Biochemist: A phenylalanine sits on one of this target's helices, close to a pair of glutamates, and that is the site we are looking at. The protein is a bacterial response regulatory domain-containing protein, and the binder is a 65-residue minibinder.

The target sequence is: MHRILIVSEEEFLCDVIRLSLAGMRADVRCAPGVAAMERLSRRMLFDLVIVVGTSLFFSGRDVVRILRPPGLRKPLVYVVAWQQAEQSVLSLLECGVDQYLTFPVSLQRLRMKVANDLNRQL

The starting design is: DKSFIYAAIILQLDDDLIEALIDYTSKKLKKVEDSDDDSDSARRKRRLLIFLLRVLLFLSRERNA

A model of the two together, with the target as the first chain:
């Protein structure tokens, strides 16, 4: 059973993604922000963290460093956010973000990406 | 605009998720309406929840017709 954390300051978006992942063989939790994300990640090892962001500049670099210290390969980190400049997206990928998705996003496609990536991790 | 993006997300959802969100959004709206919080942010949250619920209910009727 995999552990998935969804991080979003927008409760509705966290709930949409959490509900779209329902029925997967995964324990899905929500954190309302980076502070809660950090507290939870100290207590539990997650296989995947999905960060739902309204701005990539304040969250992406720090989020990856908090979640995946040097030498670790877990968790995988997805970012789901508004459309951003190509340079900003490339910067996130260079920081170690594994997937970047823009709204509007097909939640069925997101669900399939999650299943595929978690299977490959095994 | 958040409302447009939320509507675009809702349009991608399957019927089971639409029904789950109707129940969830209705419960959240009831909590906001029962609250004593009369701030601008509470009023904005109420308006957003009403908008989301209307979109969700419209899609439920269209897909079940």
């Amino acid at each position: 059973m995999h552990r998935i954390l969804i991080v979003s300051e927008e409760e509705f978006l966290c709930d949409v993604i959490r509900l779209s992942l329902a029925g997967m063989r995964a324990d899905v939790r929500c954190a309302p922000g980076v502070a809660a994300m950090e507290r939870l990640s100290r207590r539990m090892l997650f296989d995947l963290v999905i960060v739902v962001g309204t701005s990539l500049f304040f969250s992406g670099r720090d989020v990856v460093r908090i979640l995946r210290p040097p030498g670790l390969r877990k968790p995988l980190v997805y970012v789901v956010a508004w459309q951003q400049a190509e340079q900003s997206v490339l910067s996130l990928l260079e920081c170690g973000v594994d997937q970047y998705l823009t709204f509007p996003v097909s939640l069925q496609r997101l669900r399939m990406k999650v299943a595929n990536d978690l299977n490959r991790q095994l | 605009d958040k409302s447009f993006i939320y509507a675009a997300i809702i349009l991608q959802l399957d019927d089971d998720l639409i029904e789950a969100l109707i129940d969830y959004t209705s419960k959240k709206l009831k909590k906001v309406e029962d609250s004593d919080d009369d701030s601008d942010s509470a009023r904005r949250k109420r308006r957003l929840l009403i908008f989301l619920l209307r979109v969700l209910l419209f899609l439920s009727r269209e897909r079940n017709a």

How does the binder sit on it?

Structural biologist: Every structure and outcome here is computed, and none is measured. The target's Phe12 is met by binder residues Tyr6, Ile10 and Leu52. The binder's first helix also reaches the target's Leu13, Trp82 and Phe103, while its second lies along Val16 and Leu19. Binder Lys2 and Lys28 form salt bridges with the target's Glu10 and Glu11, and binder Tyr24 hydrogen-bonds to its Asp15.

Biochemist: Each trial puts one or more swaps into the binder and compares the result with the working design, the best one so far. What does p.Phe58Ala do?

Structural biologist: Predicted affinity is about the same. Position 58 is in the binder's third helix, and neither the phenyl ring nor alanine's methyl group keeps any contact with the target, so the ring seems to add little to recognition. The starting sequence remains the working design.

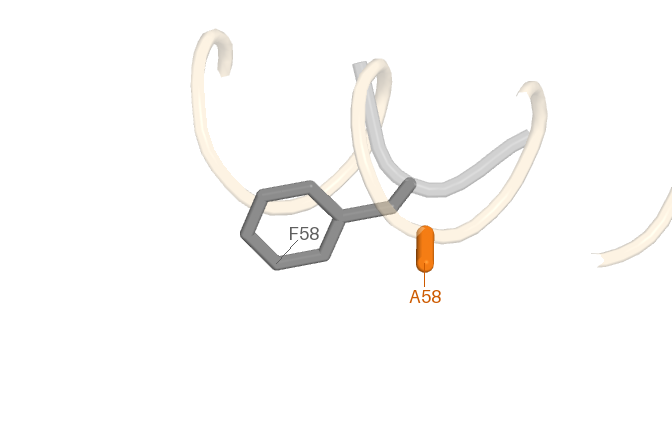
The binder's p.Phe58Ala swap, with no target residue near enough to draw; close-ups show the old side chain in gray, the new one in orange and target residues in blue. These views use one predicted model apiece and draw its polar contacts as dashes; some don't hold up in repeat predictions, and the text doesn't count them.

Biochemist: What about p.Leu21His, in the second helix?

Structural biologist: Computed binding goes down. Binder Leu21 rests against the target's Val16 and Leu19, while the histidine variant cannot be placed on the target with confidence. A polar ring is probably a poor substitute for leucine between aliphatic side chains. Leucine stays.

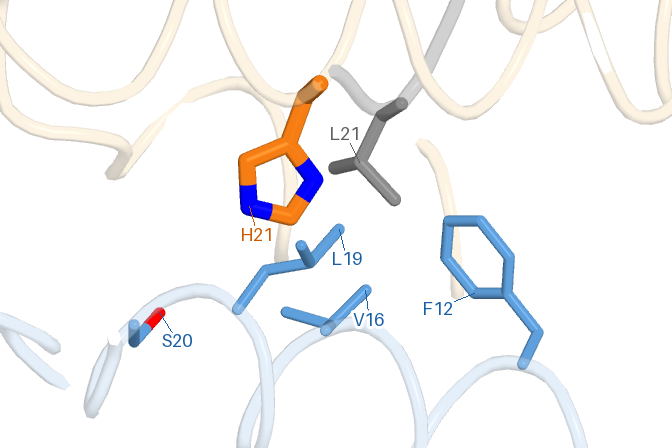
The p.Leu21His swap with the target's Phe12, Val16, Leu19 and Ser20.

Biochemist: And p.Leu52Trp?

Structural biologist: That is expected to reduce affinity. Leu52 reaches from the binder's third helix to the target's Phe12. With tryptophan there is no reliable model of the complex, so I can only suggest that the indole is too bulky for a space shared with other binder side chains. The swap is dropped.

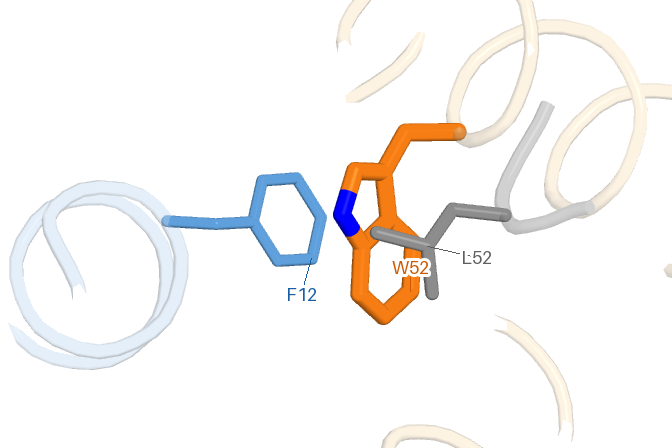
The p.Leu52Trp swap beside the target's Phe12.

Biochemist: How does p.Leu13Ile fare together with p.Lys45Arg?

Structural biologist: The pair is disfavored by the calculation. Binder Leu13, in the loop after the first helix, lies against the target's Leu107, and binder Lys45, in the third helix, only grazes Glu11. The variant's placement is uncertain. Both swaps are chemically conservative, and the old contacts don't reveal which is responsible. Neither is kept.

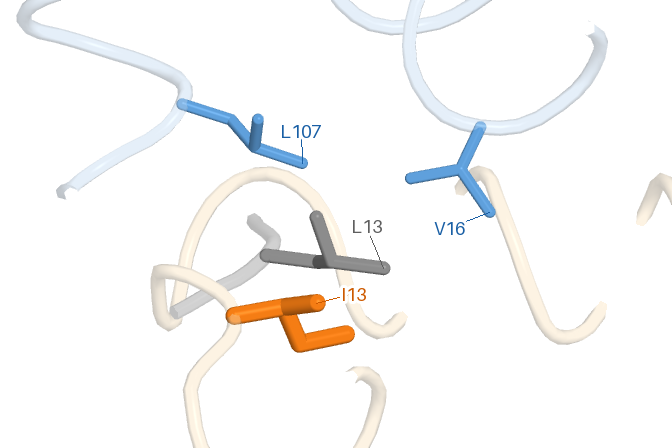
The p.Leu13Ile swap with the target's Val16 and Leu107.

Biochemist: What happens with p.Thr25Tyr?

Structural biologist: Predicted affinity increases. Threonine at this second-helix position makes no lasting contact, but tyrosine packs against the target's Phe12 and Asp15 and hydrogen-bonds to the aspartate. Its ring and hydroxyl seem to suit a spot where an aromatic and an acid lie together. Elsewhere, binder Ile9 gains the target's Phe12 and binder Tyr24 gains Arg18, while binder Leu13 loosens its hold on Leu107. Tyr25 enters the working design.

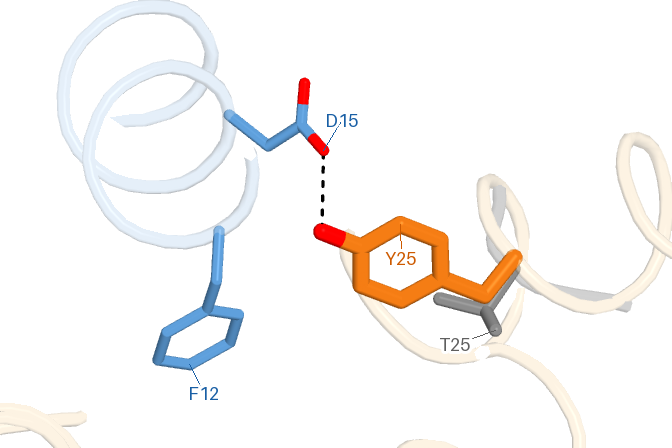
The p.Thr25Tyr swap with the target's Phe12 and Asp15, the earlier binder laid onto the variant's pose.

Biochemist: Staying in that helix, what about p.Leu17Gly with p.Lys28Leu?

Structural biologist: Together they are expected to hurt. Binder Leu17 covers the target's Leu19 and Ser20, whereas glycine hardly reaches Leu19. Leucine at 28 gives up the salt bridge to the target's Glu11 and makes no steady contact in its place. The binder's first helix picks up the target's Pro104 and Leu107, but binder Leu21 loses Val16. Lost packing, lost charge pairing or glycine's tendency to weaken helices could each contribute. Both original residues stay.

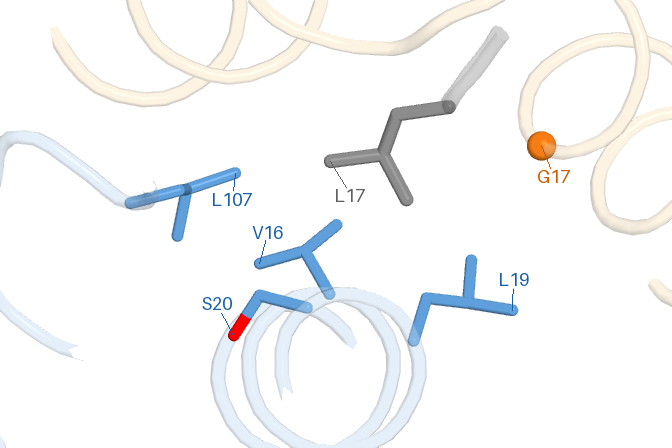
The p.Leu17Gly swap with the target's Val16, Leu19, Ser20 and Leu107.

Biochemist: Now p.Leu13Lys, paired with p.Lys45Arg?

Structural biologist: Computed binding goes down sharply. In the working design, binder Leu13 just brushes the target's Val16 and Leu107, and binder Lys45 has no stable partner. The variant yields no trustworthy pose. A charge beside those nonpolar residues may be costly, but Arg45 is present in both this trial and the isoleucine one, so position 13 cannot be singled out. The working design stands.

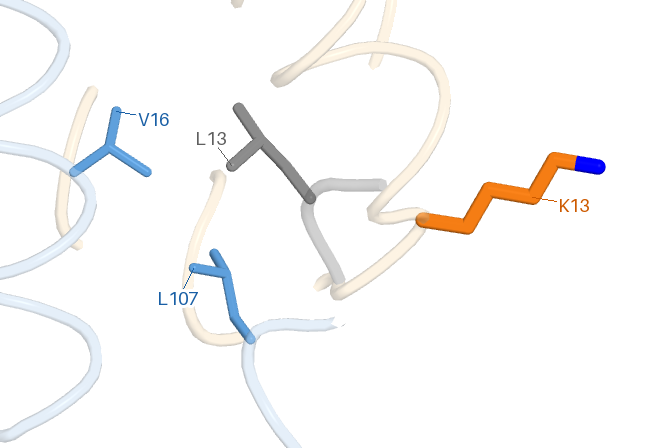
The p.Leu13Lys swap with the target's Val16 and Leu107.

Biochemist: One residue along, what does p.Asp14Pro do?

Structural biologist: It is expected to enhance affinity greatly. The contacts don't explain why: neither residue at this binder loop position holds on to the target, and binder Ile9, Leu21 and Tyr24 actually lose contact with the target's Leu13, Val16 and Arg18, respectively. Proline restricts the backbone, so it may steady the turn between the first two helices. Removing a negative charge could also matter. Pro14 is carried forward.

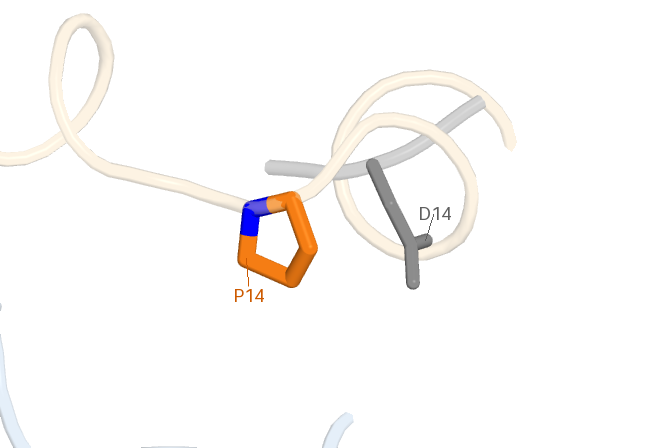
The p.Asp14Pro swap, with no target residue close enough to be drawn.

Biochemist: What comes of p.Gln12His plus p.Leu21Lys?

Structural biologist: Predicted affinity decreases steeply. Binder Gln12, at the end of the first helix, leans on the target's Pro104, and binder Leu21 on its Leu19. No dependable arrangement emerges for the variant. I suspect the lysine, since it puts a charge against a hydrocarbon surface and histidine at 21 is also disfavored, but this trial doesn't separate the swaps. The pair is set aside.

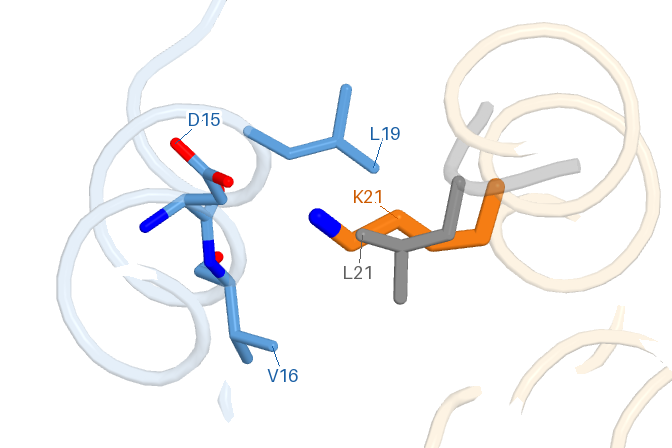
The p.Leu21Lys swap with the target's Asp15, Val16 and Leu19.

Biochemist: Back at position 25, what about p.Tyr25Leu?

Structural biologist: Computed binding is essentially unchanged. Leucine only skims the target's Phe12 and Asp15 and cannot make tyrosine's hydrogen bond. However, binder Tyr24 now bonds to Asp15, and binder Tyr6 and Ala8 gain the target's Leu13 and Trp82, though binder Ile9 loses Phe12. Those adjustments may compensate, so tyrosine at 25 appears replaceable in this setting. With nothing gained, Tyr25 stays.

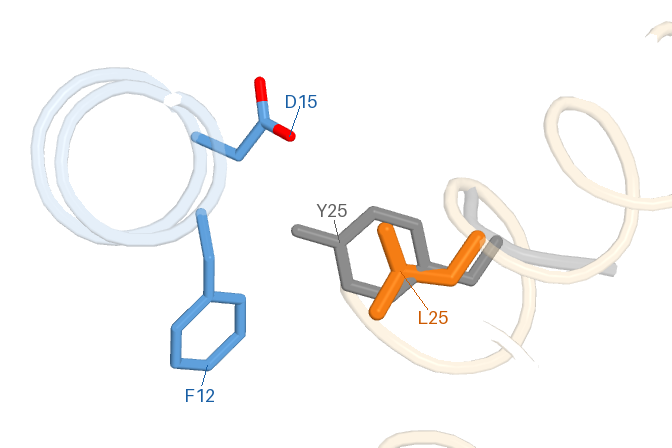
The p.Tyr25Leu swap with the target's Phe12 and Asp15.

Biochemist: In the first helix, how do p.Tyr6His and p.Ile9Met do together?

Structural biologist: The calculation strongly disfavors them. Histidine at 6 still meets the target's Phe12 but loses tyrosine's hydrogen bond to Glu10. Binder Ile9 nestles among the target's Phe12, Trp82, Phe103 and Pro104, whereas methionine lies against its Leu13, Val105 and Leu107. Binder Gln12 gains hydrogen bonds to the target backbone at Val105 and Leu107, which suggests a shifted helix. Those new bonds apparently don't repay the losses, and either swap could be responsible. Neither goes forward.

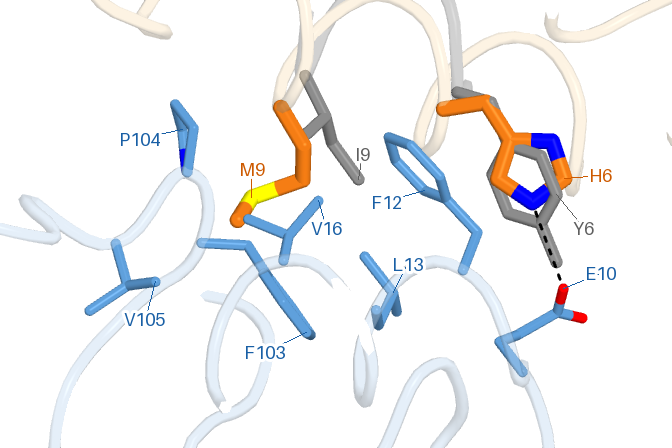
The p.Tyr6His and p.Ile9Met swaps with the target's Glu10, Phe12, Leu13, Val16, Phe103, Pro104 and Val105.

Biochemist: And p.Lys2Leu, near the binder's amino terminus?

Structural biologist: Predicted affinity decreases. Lysine both lies against the target's Glu10 and forms a salt bridge with it. Leucine keeps the touch but has no charge, which points to the ion pair as the useful part. Lys2 is retained.

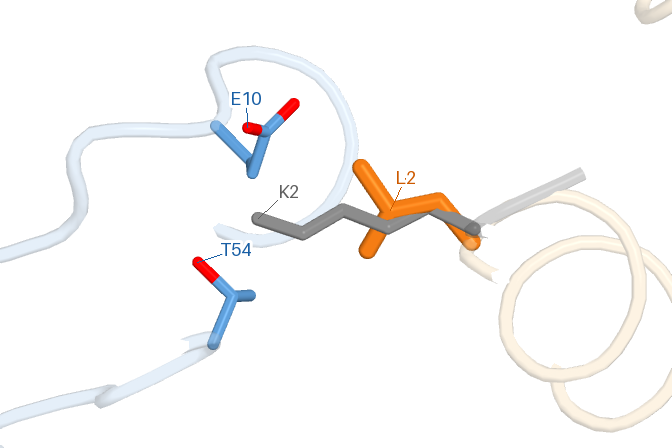
The p.Lys2Leu swap with the target's Glu10 and Thr54, the earlier binder laid onto the variant's pose.

Biochemist: What does p.Leu21Glu give?

Structural biologist: A large drop in computed binding. Binder Leu21 sits on the target's Leu19, and the glutamate variant finds no convincing position. A carboxylate there would face nonpolar side chains, with the target's acidic Asp15 nearby. Histidine, lysine and glutamate all appear in disfavored variants, so this position most likely needs to be hydrophobic. Leucine remains.

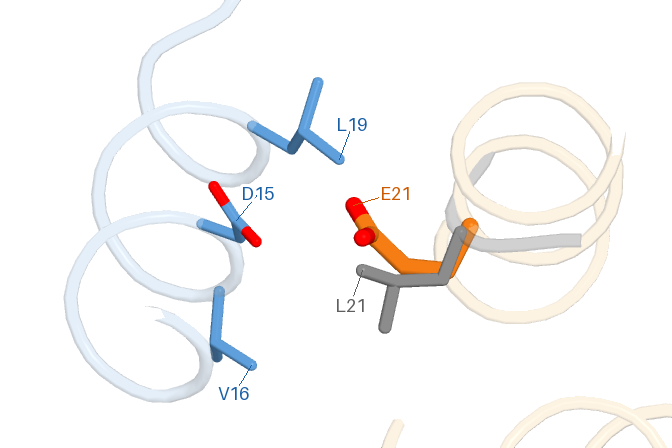
The p.Leu21Glu swap with the target's Asp15, Val16 and Leu19, the variant laid onto the earlier design's pose.

Biochemist: What about p.Ile5Met with p.Tyr24Val?

Structural biologist: That combination is expected to help. In the binder's first helix, Ile5 has only a glancing contact with the target's Thr54, while the longer, flexible methionine settles on Trp82. In the second, valine gives up tyrosine's packing on the target's Asp15 and hydrogen bond to Arg18, keeping a light touch on Leu19. Meanwhile binder Lys28 gains a salt bridge to Asp15, binder Leu21 regains Val16 and binder Tyr6 reaches the target's Leu13, though binder Ile9 slips off Phe12. Methionine's fit or the room left by valine might account for the gain. Both join the working design.

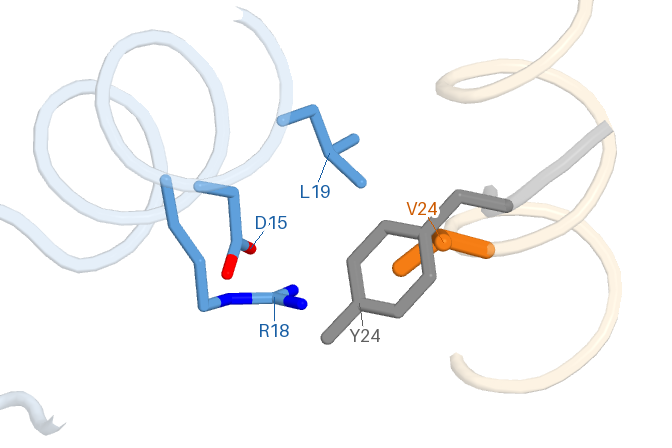
The p.Tyr24Val swap with the target's Asp15, Arg18 and Leu19.

Biochemist: How about p.Gln12His combined with p.Leu13Ala?

Structural biologist: Computed binding goes up. Histidine lies on the target's Pro104, as glutamine does. Alanine gives up leucine's faint contact with the target's Val16 and Leu107. Binder Ile9 returns to Phe12, and binder Lys2 keeps its salt bridge with Glu10 while packing less closely. A smaller loop residue may let the helix settle, though I can't divide the credit. Histidine at 12 is evidently acceptable here, which adds to the suspicion of lysine at 21 earlier. Both swaps are kept.

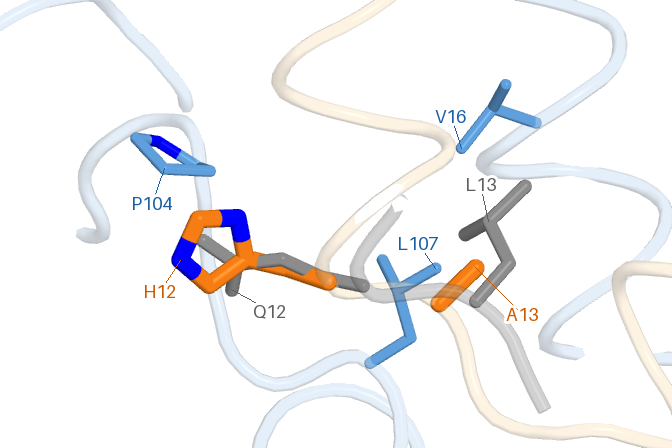
The p.Gln12His and p.Leu13Ala swaps with the target's Val16, Pro104 and Leu107.

Biochemist: And p.Ile10Thr with p.His12Asp?

Structural biologist: They are expected to reduce affinity substantially. Threonine at binder position 10 still touches the target's Phe12, but offers less nonpolar surface. Aspartate at binder position 12 leaves the target's Pro104 and scarcely reaches Val105. Binder Met5 and Ile9 pick up the target's Leu13, while binder Ile9 loses Trp82 and binder Val24 loses Leu19. Either swap may make this helix too polar for the surface it faces. The working design is unchanged.

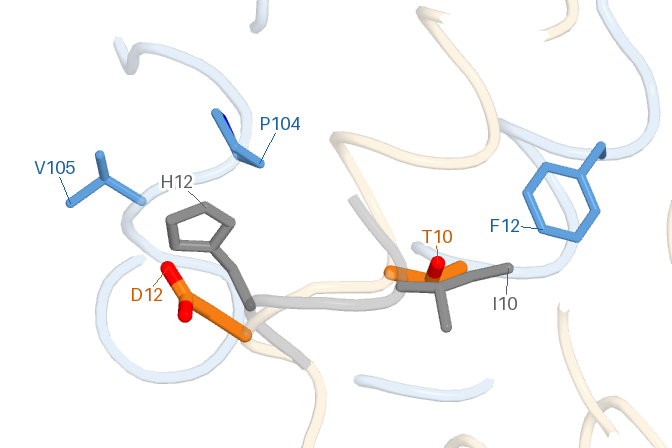
The p.Ile10Thr and p.His12Asp swaps with the target's Phe12, Pro104 and Val105.

Biochemist: What does p.Tyr6Met do?

Structural biologist: Predicted affinity goes down. Binder Tyr6 packs against the target's Glu10, Phe12 and Leu13 and hydrogen-bonds to the glutamate. Methionine keeps only Phe12. Histidine here also lacks the bond to Glu10, so tyrosine's combination of a ring and a far-reaching hydroxyl seems to matter. Tyr6 stays.

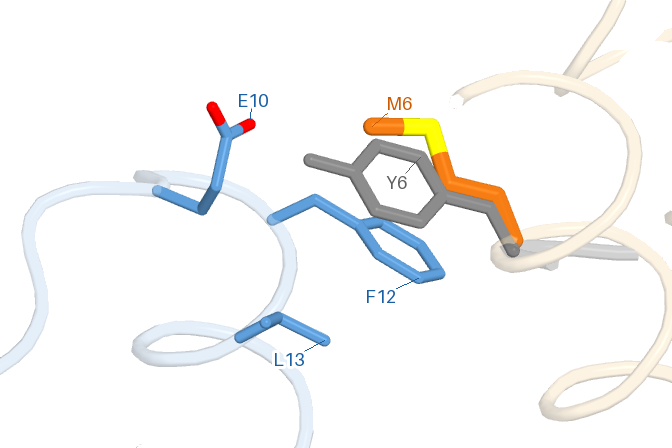
The p.Tyr6Met swap with the target's Glu10, Phe12 and Leu13.

Biochemist: Which design comes out best overall?

Structural biologist: The one carrying p.Ile5Met, p.Gln12His, p.Leu13Ala, p.Asp14Pro, p.Tyr24Val and p.Thr25Tyr. Its predicted affinity is far above the starting design's, and its interface is modelled with confidence.

Its sequence is: DKSFMYAAIILHAPDDLIEALIDVYSKKLKKVEDSDDDSDSARRKRRLLIFLLRVLLFLSRERNA

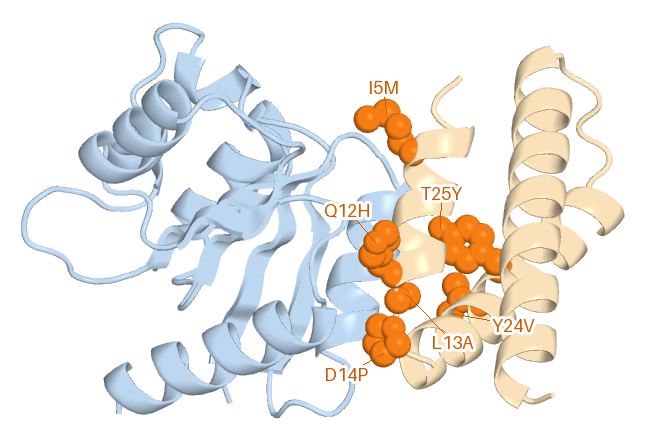
The whole final complex, with the target in pale blue, the binder in pale orange and side chains that differ from the start as orange spheres.

Biochemist: So what does this target want from a binder?

Structural biologist: The predictions favor surrounding the target's Phe12 with binder Tyr6, Ile9, Ile10, Tyr25 and Leu52. Tyrosine is preferred at 6, where it also bonds to Glu10, whereas leucine does about as well at 25 when Tyr24 is present. Binder Leu17 and Leu21 cover the target's Leu19, with Leu21 also on Val16. Binder Met5 and Ile9 meet Trp82, and binder His12 meets Pro104.

At the acidic rim, they favor binder Lys2 opposite Glu10 and, less certainly, Lys28 opposite Glu11 and Asp15. Proline is strongly favored at binder position 14 despite making no steady contact, and small side chains are accommodated at 13 and 24.

The calculations argue against polar or charged residues at binder position 21, tryptophan at 52, and removing the charge at 2. From paired swaps alone, they also advise caution over glycine at 17, methionine at 9, lysine at 13, arginine at 45, threonine at 10 and aspartate at 12.